# Shaping a minibinder against a bacterial HEPN domain

The target is a bacterial HEPN domain-containing protein, possibly one domain of a longer chain. The site considered here is a short strand with the loops and helices around it.

Target sequence: MPRIVSPSAAESFLFAAQGLFDGAEALEAPSSRQPLACAFLSAQALECTLKAFLSHSGMDQRQLKSIGHNLEKLWTQAASAGLVVSEHPPHWCSMLNSAHDKPYYYRYPMGLNGMVFPPLGSVISGLKNVLIQVNTVVRGEA

Starting 80-residue minibinder: VVVAFGDDDDFEFEIREDDDGDTAMVIIRDRETGNTFVFEVSRDDPDIPKLVQKLADPDQAARVKEALRRFFPRIREALQ

The two are predicted to dock like this:
Amino acid sequence: MPRIVSPSAAESFLFAAQGLFDGAEALEAPSSRQPLACAFLSAQALECTLKAFLSHSGMDQRQLKSIGHNLEKLWTQAASAGLVVSEHPPHWCSMLNSAHDKPYYYRYPMGLNGMVFPPLGSVISGLKNVLIQVNTVVRGEA
Amino acid sequence: VVVAFGDDDDFEFEIREDDDGDTAMVIIRDRETGNTFVFEVSRDDPDIPKLVQKLADPDQAARVKEALRRFFPRIREALQ
């Protein structure tokens, strides 16, 4: 009889990140006309991916909650903690952050009738690279 | 529903109307940067859309303005 084991916080964040990434990747396709949905899912997937790495590296829930939804802080702290990414957030990450973090325009677009999205192909490629690295670290500790 | 699309060397655009025809979504892809500009316009006020998320990068702001200048006559025509 198989035994169900409770996931670690890092594994839980990765589970969420993978599902969100798969959705974002499907929406990026050239035939897709859903840039908002793609960007929204990408931002969420990146947050979960970076939080998975930081949790695995020893950051507790209080520290993660303090950073909140700030993708730029998550990126720089992950890089500082040894994730093999650029020291500074790439432009696509900063553009996602401008709507993902306060005042949360992706969910509460009050007063908006226009948005600018980063190059979604670059977002998906960059996010995929980060997700693969974090998955290797969290799950492939051999 | 897609009611118009087009492109040039710098930009691609597509216009999608809702079923009632009261508003339209304009999607402009900047070929140089890969950025996508998405606007909602209405038949009652088809003038330049308001971007509440202020663009901090002046180069991006200039690209949006240029795209609107090039395609706004076609956007206006498609709404009327």
């Amino acid at each position: 009889m198989p035994r169900i084991v409770s996931p670690s916080a890092a594994e839980s964040f990765l589970f969420a990140a993978q599902g969100l990434f798969d959705g974002a990747e499907a929406l990026e396709a050239p035939s897709s006309r859903q840039p908002l949905a793609c960007a929204f899912l990408s931002a969420q997937a990146l947050e979960c991916t970076l939080k998975a790495f930081l949790s695995h590296s020893g950051m507790d829930q209080r520290q993660l909650k303090s950073i909140g939804h700030n993708l730029e802080k998550l990126w720089t702290q992950a890089a500082s903690a040894g994730l093999v990414v650029s020291e500074h957030p790439p432009h696509w990450c900063s553009m996602l952050n401008s709507a993902h973090d306060k005042p949360y325009y992706y969910r509460y677009p009050m007063g908006l009738n226009g948005m600018v999205f980063p190059p979604l192909g670059s977002v998906i490629s960059g996010l995929k690279n980060v997700l693969i690295q974090v998955n290797t670290v969290v799950r492939g500790e051999a | 529903v897609v009611v118009a699309f087009g492109d040039d060397d710098d930009f691609e655009f597509e216009i999608r109307e809702d079923d009632d025809g009261d508003t339209a979504m304009v999607i402009i892809r900047d070929r140089e940067t890969g950025n996508t500009f998405v606007f909602e316009v209405s038949r009652d006020d088809p003038d330049i859309p308001k971007l509440v998320q202020k663009l901090a990068d002046p180069d991006q702001a200039a690209r949006v303005k240029e795209a609107l200048r090039r395609f706004f006559p076609r956007i206006r025509e498609a709404l009327q």

Every structure and outcome here comes from computational prediction and assessment of the interface, not from measurement. Each variant makes replacements in the binder and is compared with the working design, the best so far. At first that is the starting sequence, which has no reliable placement on the target.

## 1. Positions 2, 52 and 60

What happens on changing valine 2 to phenylalanine, valine 52 to phenylalanine and glutamine 60 to lysine? They lie in the first strand, a loop and the first helix, with no established contacts.

Prediction: The variant is disfavored by the calculation. Its placement stays uncertain, so contacts cannot explain why.

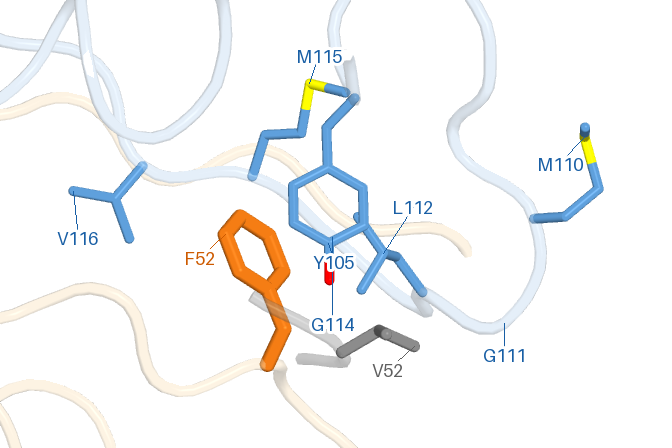
Valine 52 to phenylalanine near target Gly111, Leu112 and Val116, with the old side chain gray, the new one orange and target residues blue. Throughout, dashed lines are the polar contacts of just the one model drawn; only those that persist from model to model count as bonds in the text.

## 2. Positions 35, 36 and 51

What about asparagine 35 to phenylalanine and threonine 36 to lysine in the fourth strand, with leucine 51 to serine in the loop? None has a known partner.

Prediction: Binding is predicted to be weaker. Again, there is no trustworthy complex to interpret.

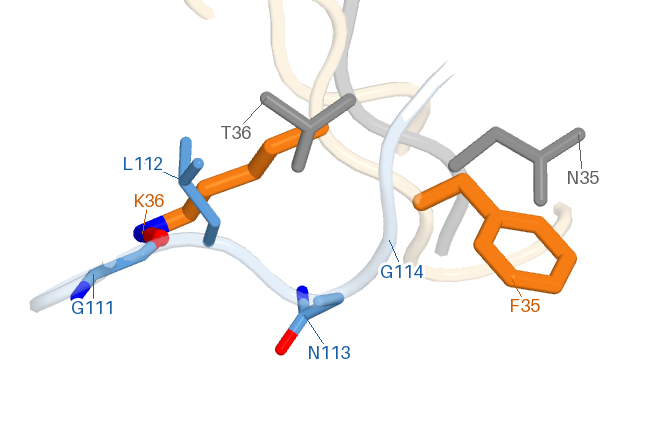
Asparagine 35 to phenylalanine and threonine 36 to lysine near target Gly111 to Gly114, with the old binder overlaid on the new pose.

## 3. Positions 37, 39 and 64

How do phenylalanine 37 to tyrosine, phenylalanine 39 to tyrosine and valine 64 to threonine fare? These fourth-strand and helix residues have no defined contacts.

Prediction: Together they are predicted to be deleterious. Each adds a hydroxyl to a nonpolar side chain, but without a settled pose the cause is unclear.

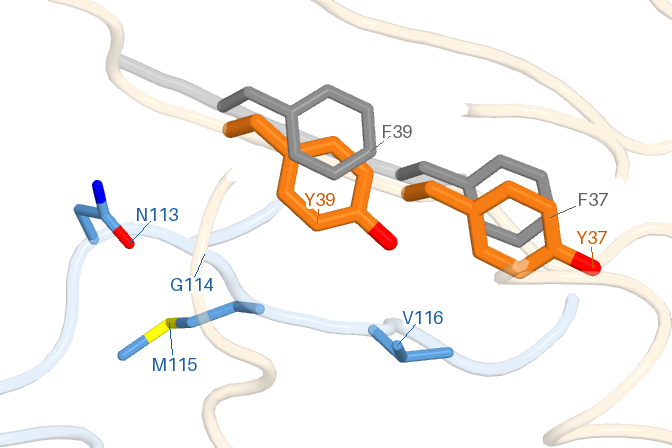
Phenylalanine 37 to tyrosine and phenylalanine 39 to tyrosine beside target Asn113 to Val116.

## 4. Positions 35 and 50

What follows from asparagine 35 to leucine and, in the loop, lysine 50 to serine, both without established partners?

Prediction: The pair is predicted to be neutral and is not kept. Leu35 rests on target Met95 and the Ser50 backbone hydrogen-bonds to target Asn113, without a net gain.

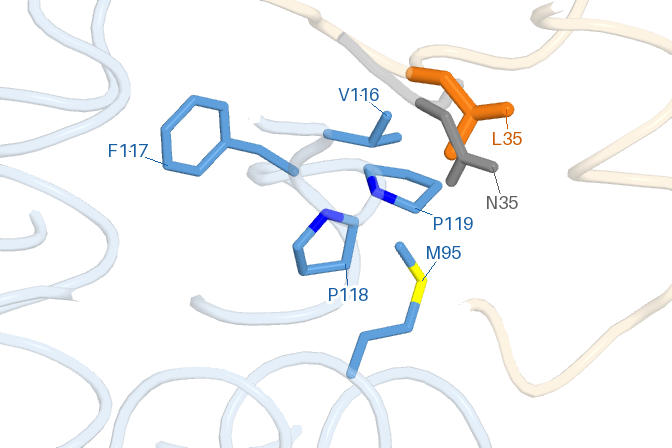
Asparagine 35 to leucine near target Met95, Val116 and Phe117.

## 5. Position 37

What does phenylalanine 37 to tyrosine do alone, starting from no defined contact?

Prediction: The calculation shows no real preference, so the working design stays. Tyr37 lies against target Val116, and its hydroxyl appears tolerated.

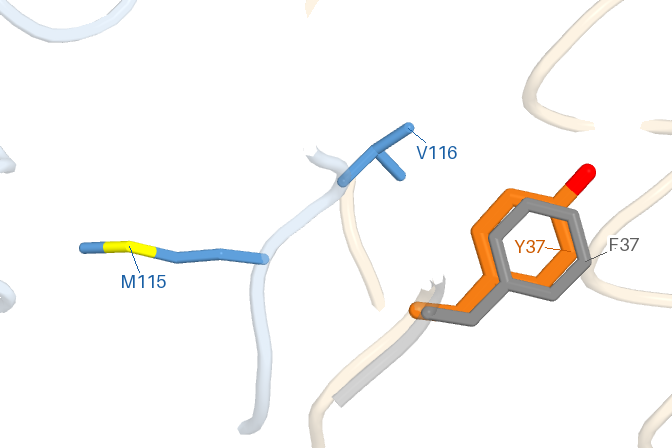
Phenylalanine 37 to tyrosine beside target Met115 and Val116.

## 6. Position 40

How does glutamate 40 to aspartate, shortening a fourth-strand residue with no known partner, affect things?

Prediction: Predicted binding is about the same, and the replacement is dropped. Asp40 pairs with target Asn113 through backbone atoms, a bond that requires no particular side chain.

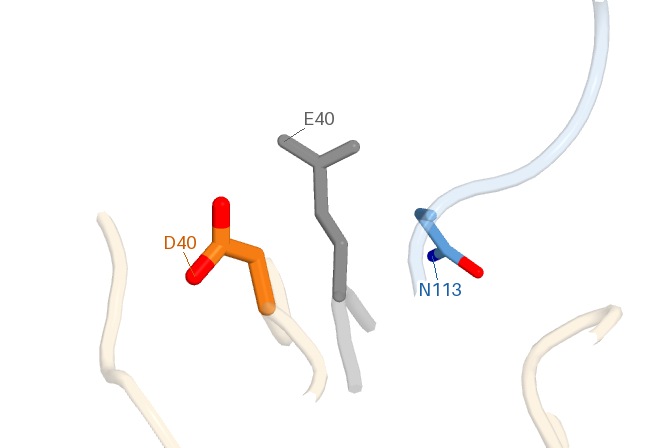
Glutamate 40 to aspartate beside target Asn113.

## 7. Positions 36, 53 and 55

What comes of threonine 36 to isoleucine in the fourth strand, with glutamine 53 to methionine and leucine 55 to threonine in the loop? None has a reliable contact yet.

Prediction: This variant is predicted to bind more tightly and becomes the working design. Ile36 pairs backbones with target Phe117 and touches target Leu120. Met53 lies along target Gly114, Met115 and Val116, while Thr55 has no consistent partner. Nonpolar cover for the target strand plausibly helps, though the credit is shared.

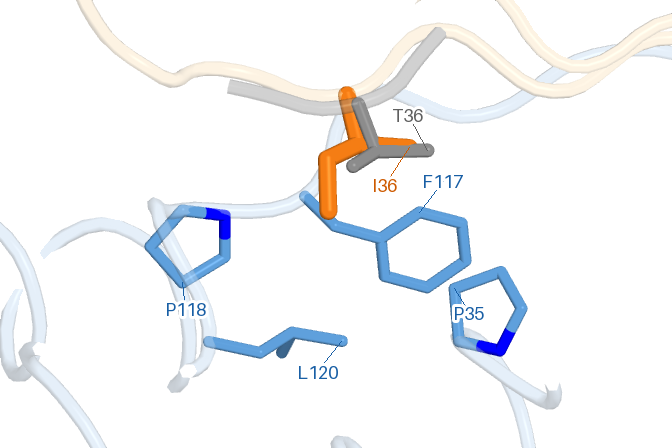
Threonine 36 to isoleucine among target Pro35, Phe117, Pro118 and Leu120.

## 8. Position 52

Loop residue Val52 touches target Leu112, and its backbone hydrogen-bonds to target Asn113. What does valine 52 to asparagine do?

Prediction: It is predicted to boost binding and is carried forward. Asn52 retains those contacts, hydrogen-bonds to the backbone of target Gly111 and pairs backbones with target Asn113. Binder Lys54 also reaches target Ser98. A small amide probably suits the exposed backbone of this target loop, to which valine's side chain cannot hydrogen-bond.

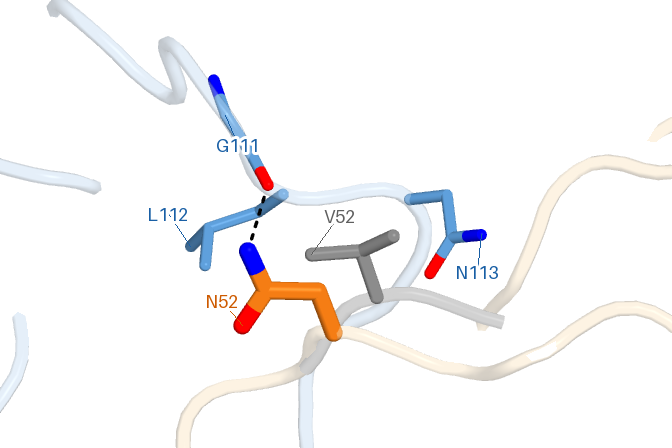
Valine 52 to asparagine beside target Gly111, Leu112 and Asn113.

## 9. Positions 14 and 51

Glu14, in the second strand, forms a salt bridge with target Arg33, and Leu51 grazes target Asn113. What about glutamate 14 to arginine with leucine 51 to aspartate?

Prediction: The calculation strongly disfavors the pair, and the binder loses its reliable placement. Arg14 may repel target Arg33, and Asp51 may unsettle the binder's loop, but their effects cannot be separated.

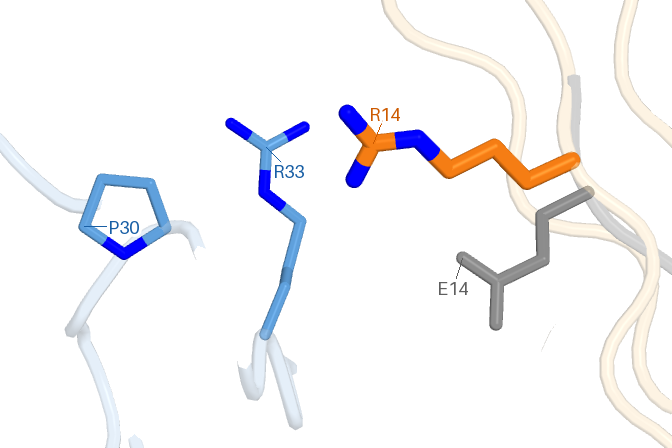
Glutamate 14 to arginine near target Pro30 and Arg33.

## 10. Positions 37 and 39

Phe37 rests on target Val116, while Phe39 only brushes target Asn113 and Gly114. How do phenylalanine 37 to tyrosine and phenylalanine 39 to isoleucine fare?

Prediction: They are predicted to be beneficial, and both join the working design. Their own contacts are unchanged and do not explain the gain, though a like-charge approach between binder Arg16 and target Arg33 disappears. Strand-favoring isoleucine may steady the binder, but Tyr37 was tested alone only in the starting sequence, so neither earns sole credit.

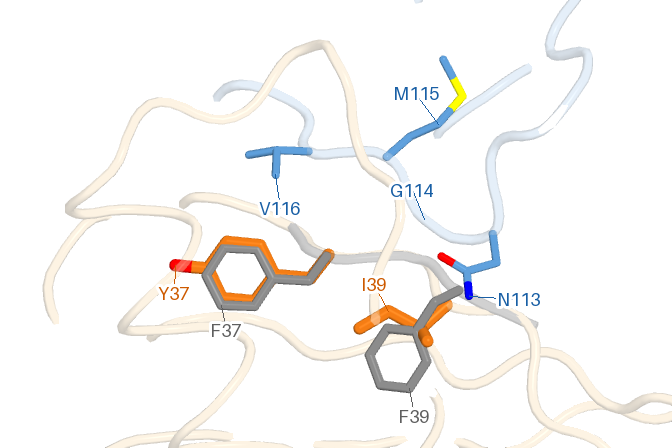
Phenylalanine 37 to tyrosine and phenylalanine 39 to isoleucine along target Asn113 to Val116.

## 11. Position 50

The Lys50 backbone hydrogen-bonds to target Asn113. What is the effect of lysine 50 to proline?

Prediction: It is predicted to be neutral, and lysine stays. The bond survives, suggesting that the side chain matters little. Binder Asn52 and Thr55 pick up packing with target Leu112 and Tyr105, respectively, to no clear advantage.

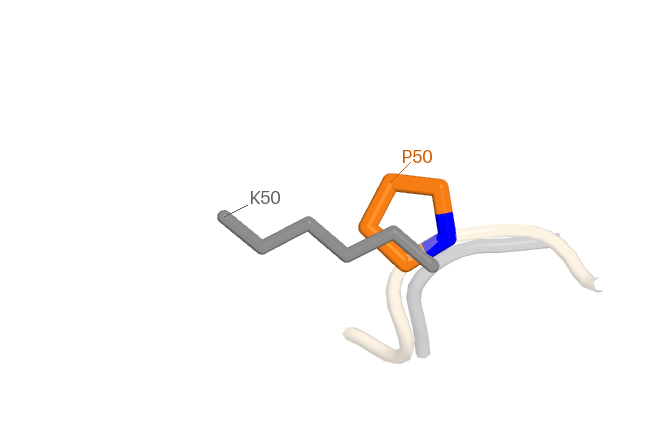
Lysine 50 to proline, with no target residue close enough to draw.

## 12. Positions 14, 36 and 38

Glu14 now only skims target Arg33. Ile36 touches target Pro35 and Leu120, Val38 touches target Phe117, and both pair backbones with the target strand. What follows from glutamate 14 to proline, isoleucine 36 to tryptophan and valine 38 to serine?

Prediction: The variant is predicted to bind much more weakly. Backbone pairing persists, Trp36 additionally packs against target Pro30 and Phe117, and Pro14 meets target Arg33. However, Ser38 gives up the packing with target Phe117, and binder Arg16 loses its hold on target Arg33. Those losses, or proline distorting the second strand, may outweigh the added contact.

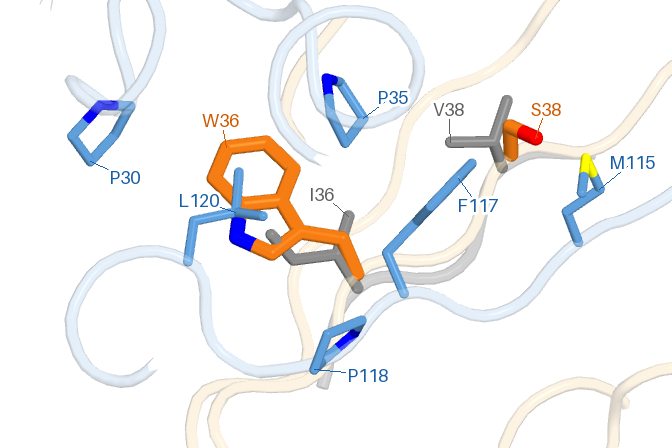
Isoleucine 36 to tryptophan and valine 38 to serine near target Pro30, Pro35, Met115, Phe117 and Leu120.

## 13. Position 56

Loop residue Ala56 lightly touches target Val116. What does alanine 56 to arginine do?

Prediction: It is predicted to diminish binding. Arg56 finds no lasting partner, and a long charged side chain may fit poorly beside this nonpolar spot.

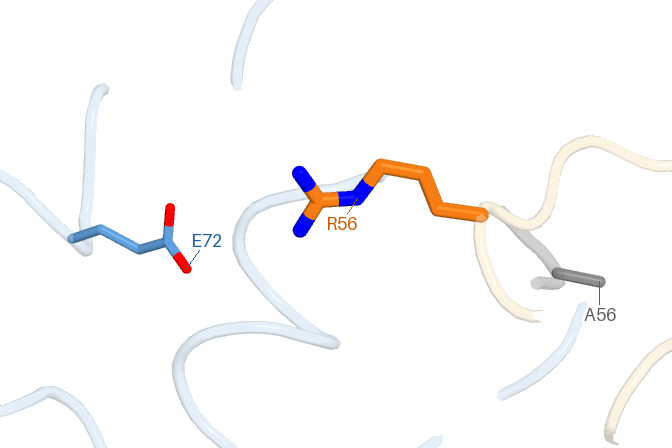
Alanine 56 to arginine with target Glu72, the old binder overlaid on the new pose.

## 14. Position 64

Helix residue Val64 makes marginal contact with target Val116. What about valine 64 to serine?

Prediction: This is predicted to be strongly deleterious. Ser64 loses the contact, although binder Gln60 gains a hydrogen bond to target His91 and binder Asn52 packs against target Leu112. So small a loss hardly explains the result; valine may support the binder's own core.

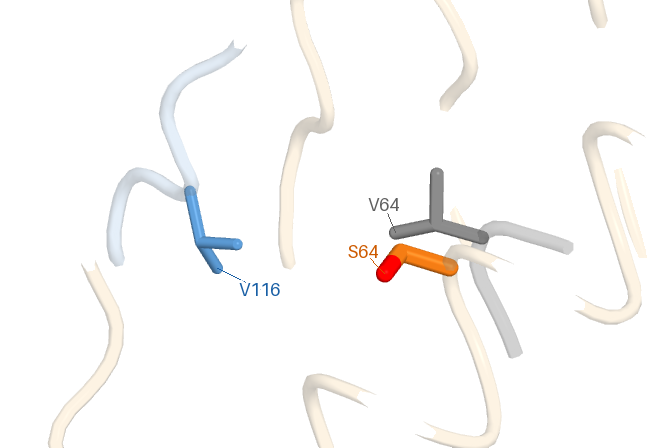
Valine 64 to serine near target Val116.

## 15. Positions 60 and 64

Gln60 lies against target Val116, which Val64 just reaches. How do glutamine 60 to tyrosine and valine 64 to threonine fare?

Prediction: The calculation disfavors them. Tyr60 hydrogen-bonds to target His91 and packs against target His91, Met95 and Val116, while Thr64 keeps its light touch. Binder Arg16 again nears the like charge of target Arg33. A polar residue at 64 may be the cost, consistent with variants 3 and 14, but it is not isolated here.

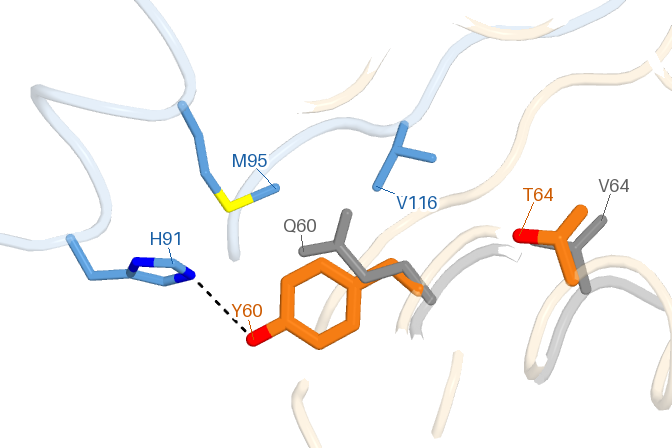
Glutamine 60 to tyrosine and valine 64 to threonine near target His91, Met95 and Val116.

## 16. Positions 40 and 52

Glu40 pairs backbones with target Asn113 and packs against it, while Asn52 hydrogen-bonds to target Gly111 and Asn113. What comes of glutamate 40 to lysine with asparagine 52 to alanine?

Prediction: Binding is predicted to be far weaker. Lys40 keeps only the backbone pairing, and Ala52 merely grazes target Asn113. Losing the asparagine's bonds is a likely cause, given variant 8, though the charge reversal and renewed closeness of binder Arg16 to target Arg33 may contribute.

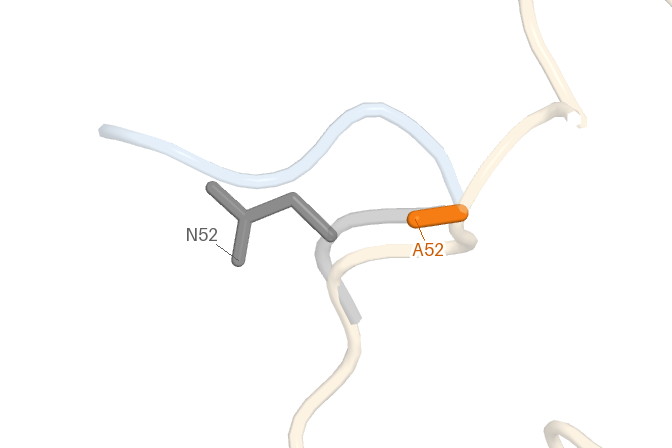
Asparagine 52 to alanine, with the old binder overlaid on the new pose and no target residue close enough to draw.

## What this target wants from a binder

The best design is variant 10, carrying Ile36, Tyr37, Ile39, Asn52, Met53 and Thr55. It is predicted to bind far more tightly than the start, with a confidently modelled interface.

Final sequence: VVVAFGDDDDFEFEIREDDDGDTAMVIIRDRETGNIYVIEVSRDDPDIPKLNMKTADPDQAARVKEALRRFFPRIREALQ

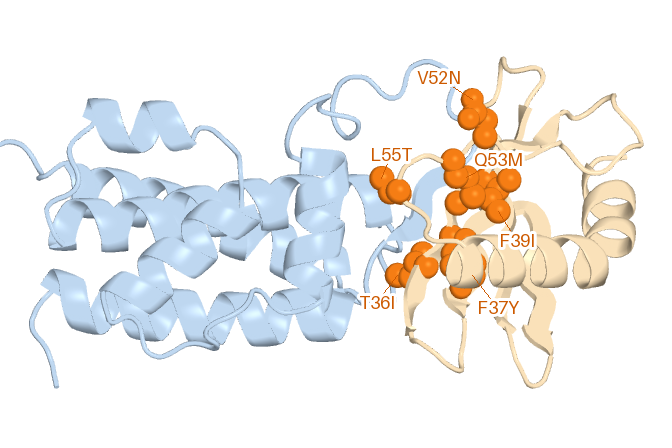
The final complex, with the target pale blue, the binder pale orange and side chains that differ from the start as orange spheres.

The predictions favor a binder strand whose backbone at 36, 38 and 40 pairs with target Phe117, Met115 and Asn113. Branched nonpolar side chains at 36 and 38 cover target Pro35, Leu120 and Phe117, and an aromatic ring at 37, accompanied by isoleucine at 39, meets target Val116.

In the binder's loop, they favor a small hydrogen-bonding amide at 52 and nonpolar methionine at 53. Lys54 packs against target Tyr105 and Leu112, while Thr55 now touches target Ser98 and Ala99 and hydrogen-bonds to the backbone of target Val116. Outside the loop, binder Arg16 holds the backbone of target Arg33, and binder Gln60 rests on target Val116.

The calculations argue against serine at 64 and arginine at 56. Less certainly, because other replacements came along, they disfavor arginine or proline at 14, serine at 38 and alanine at 52. Variants that gained contacts through large aromatic rings at 36 or 60 still lost overall, so the predictions favor preserving the existing hydrogen bonds and nonpolar packing over simply adding surface.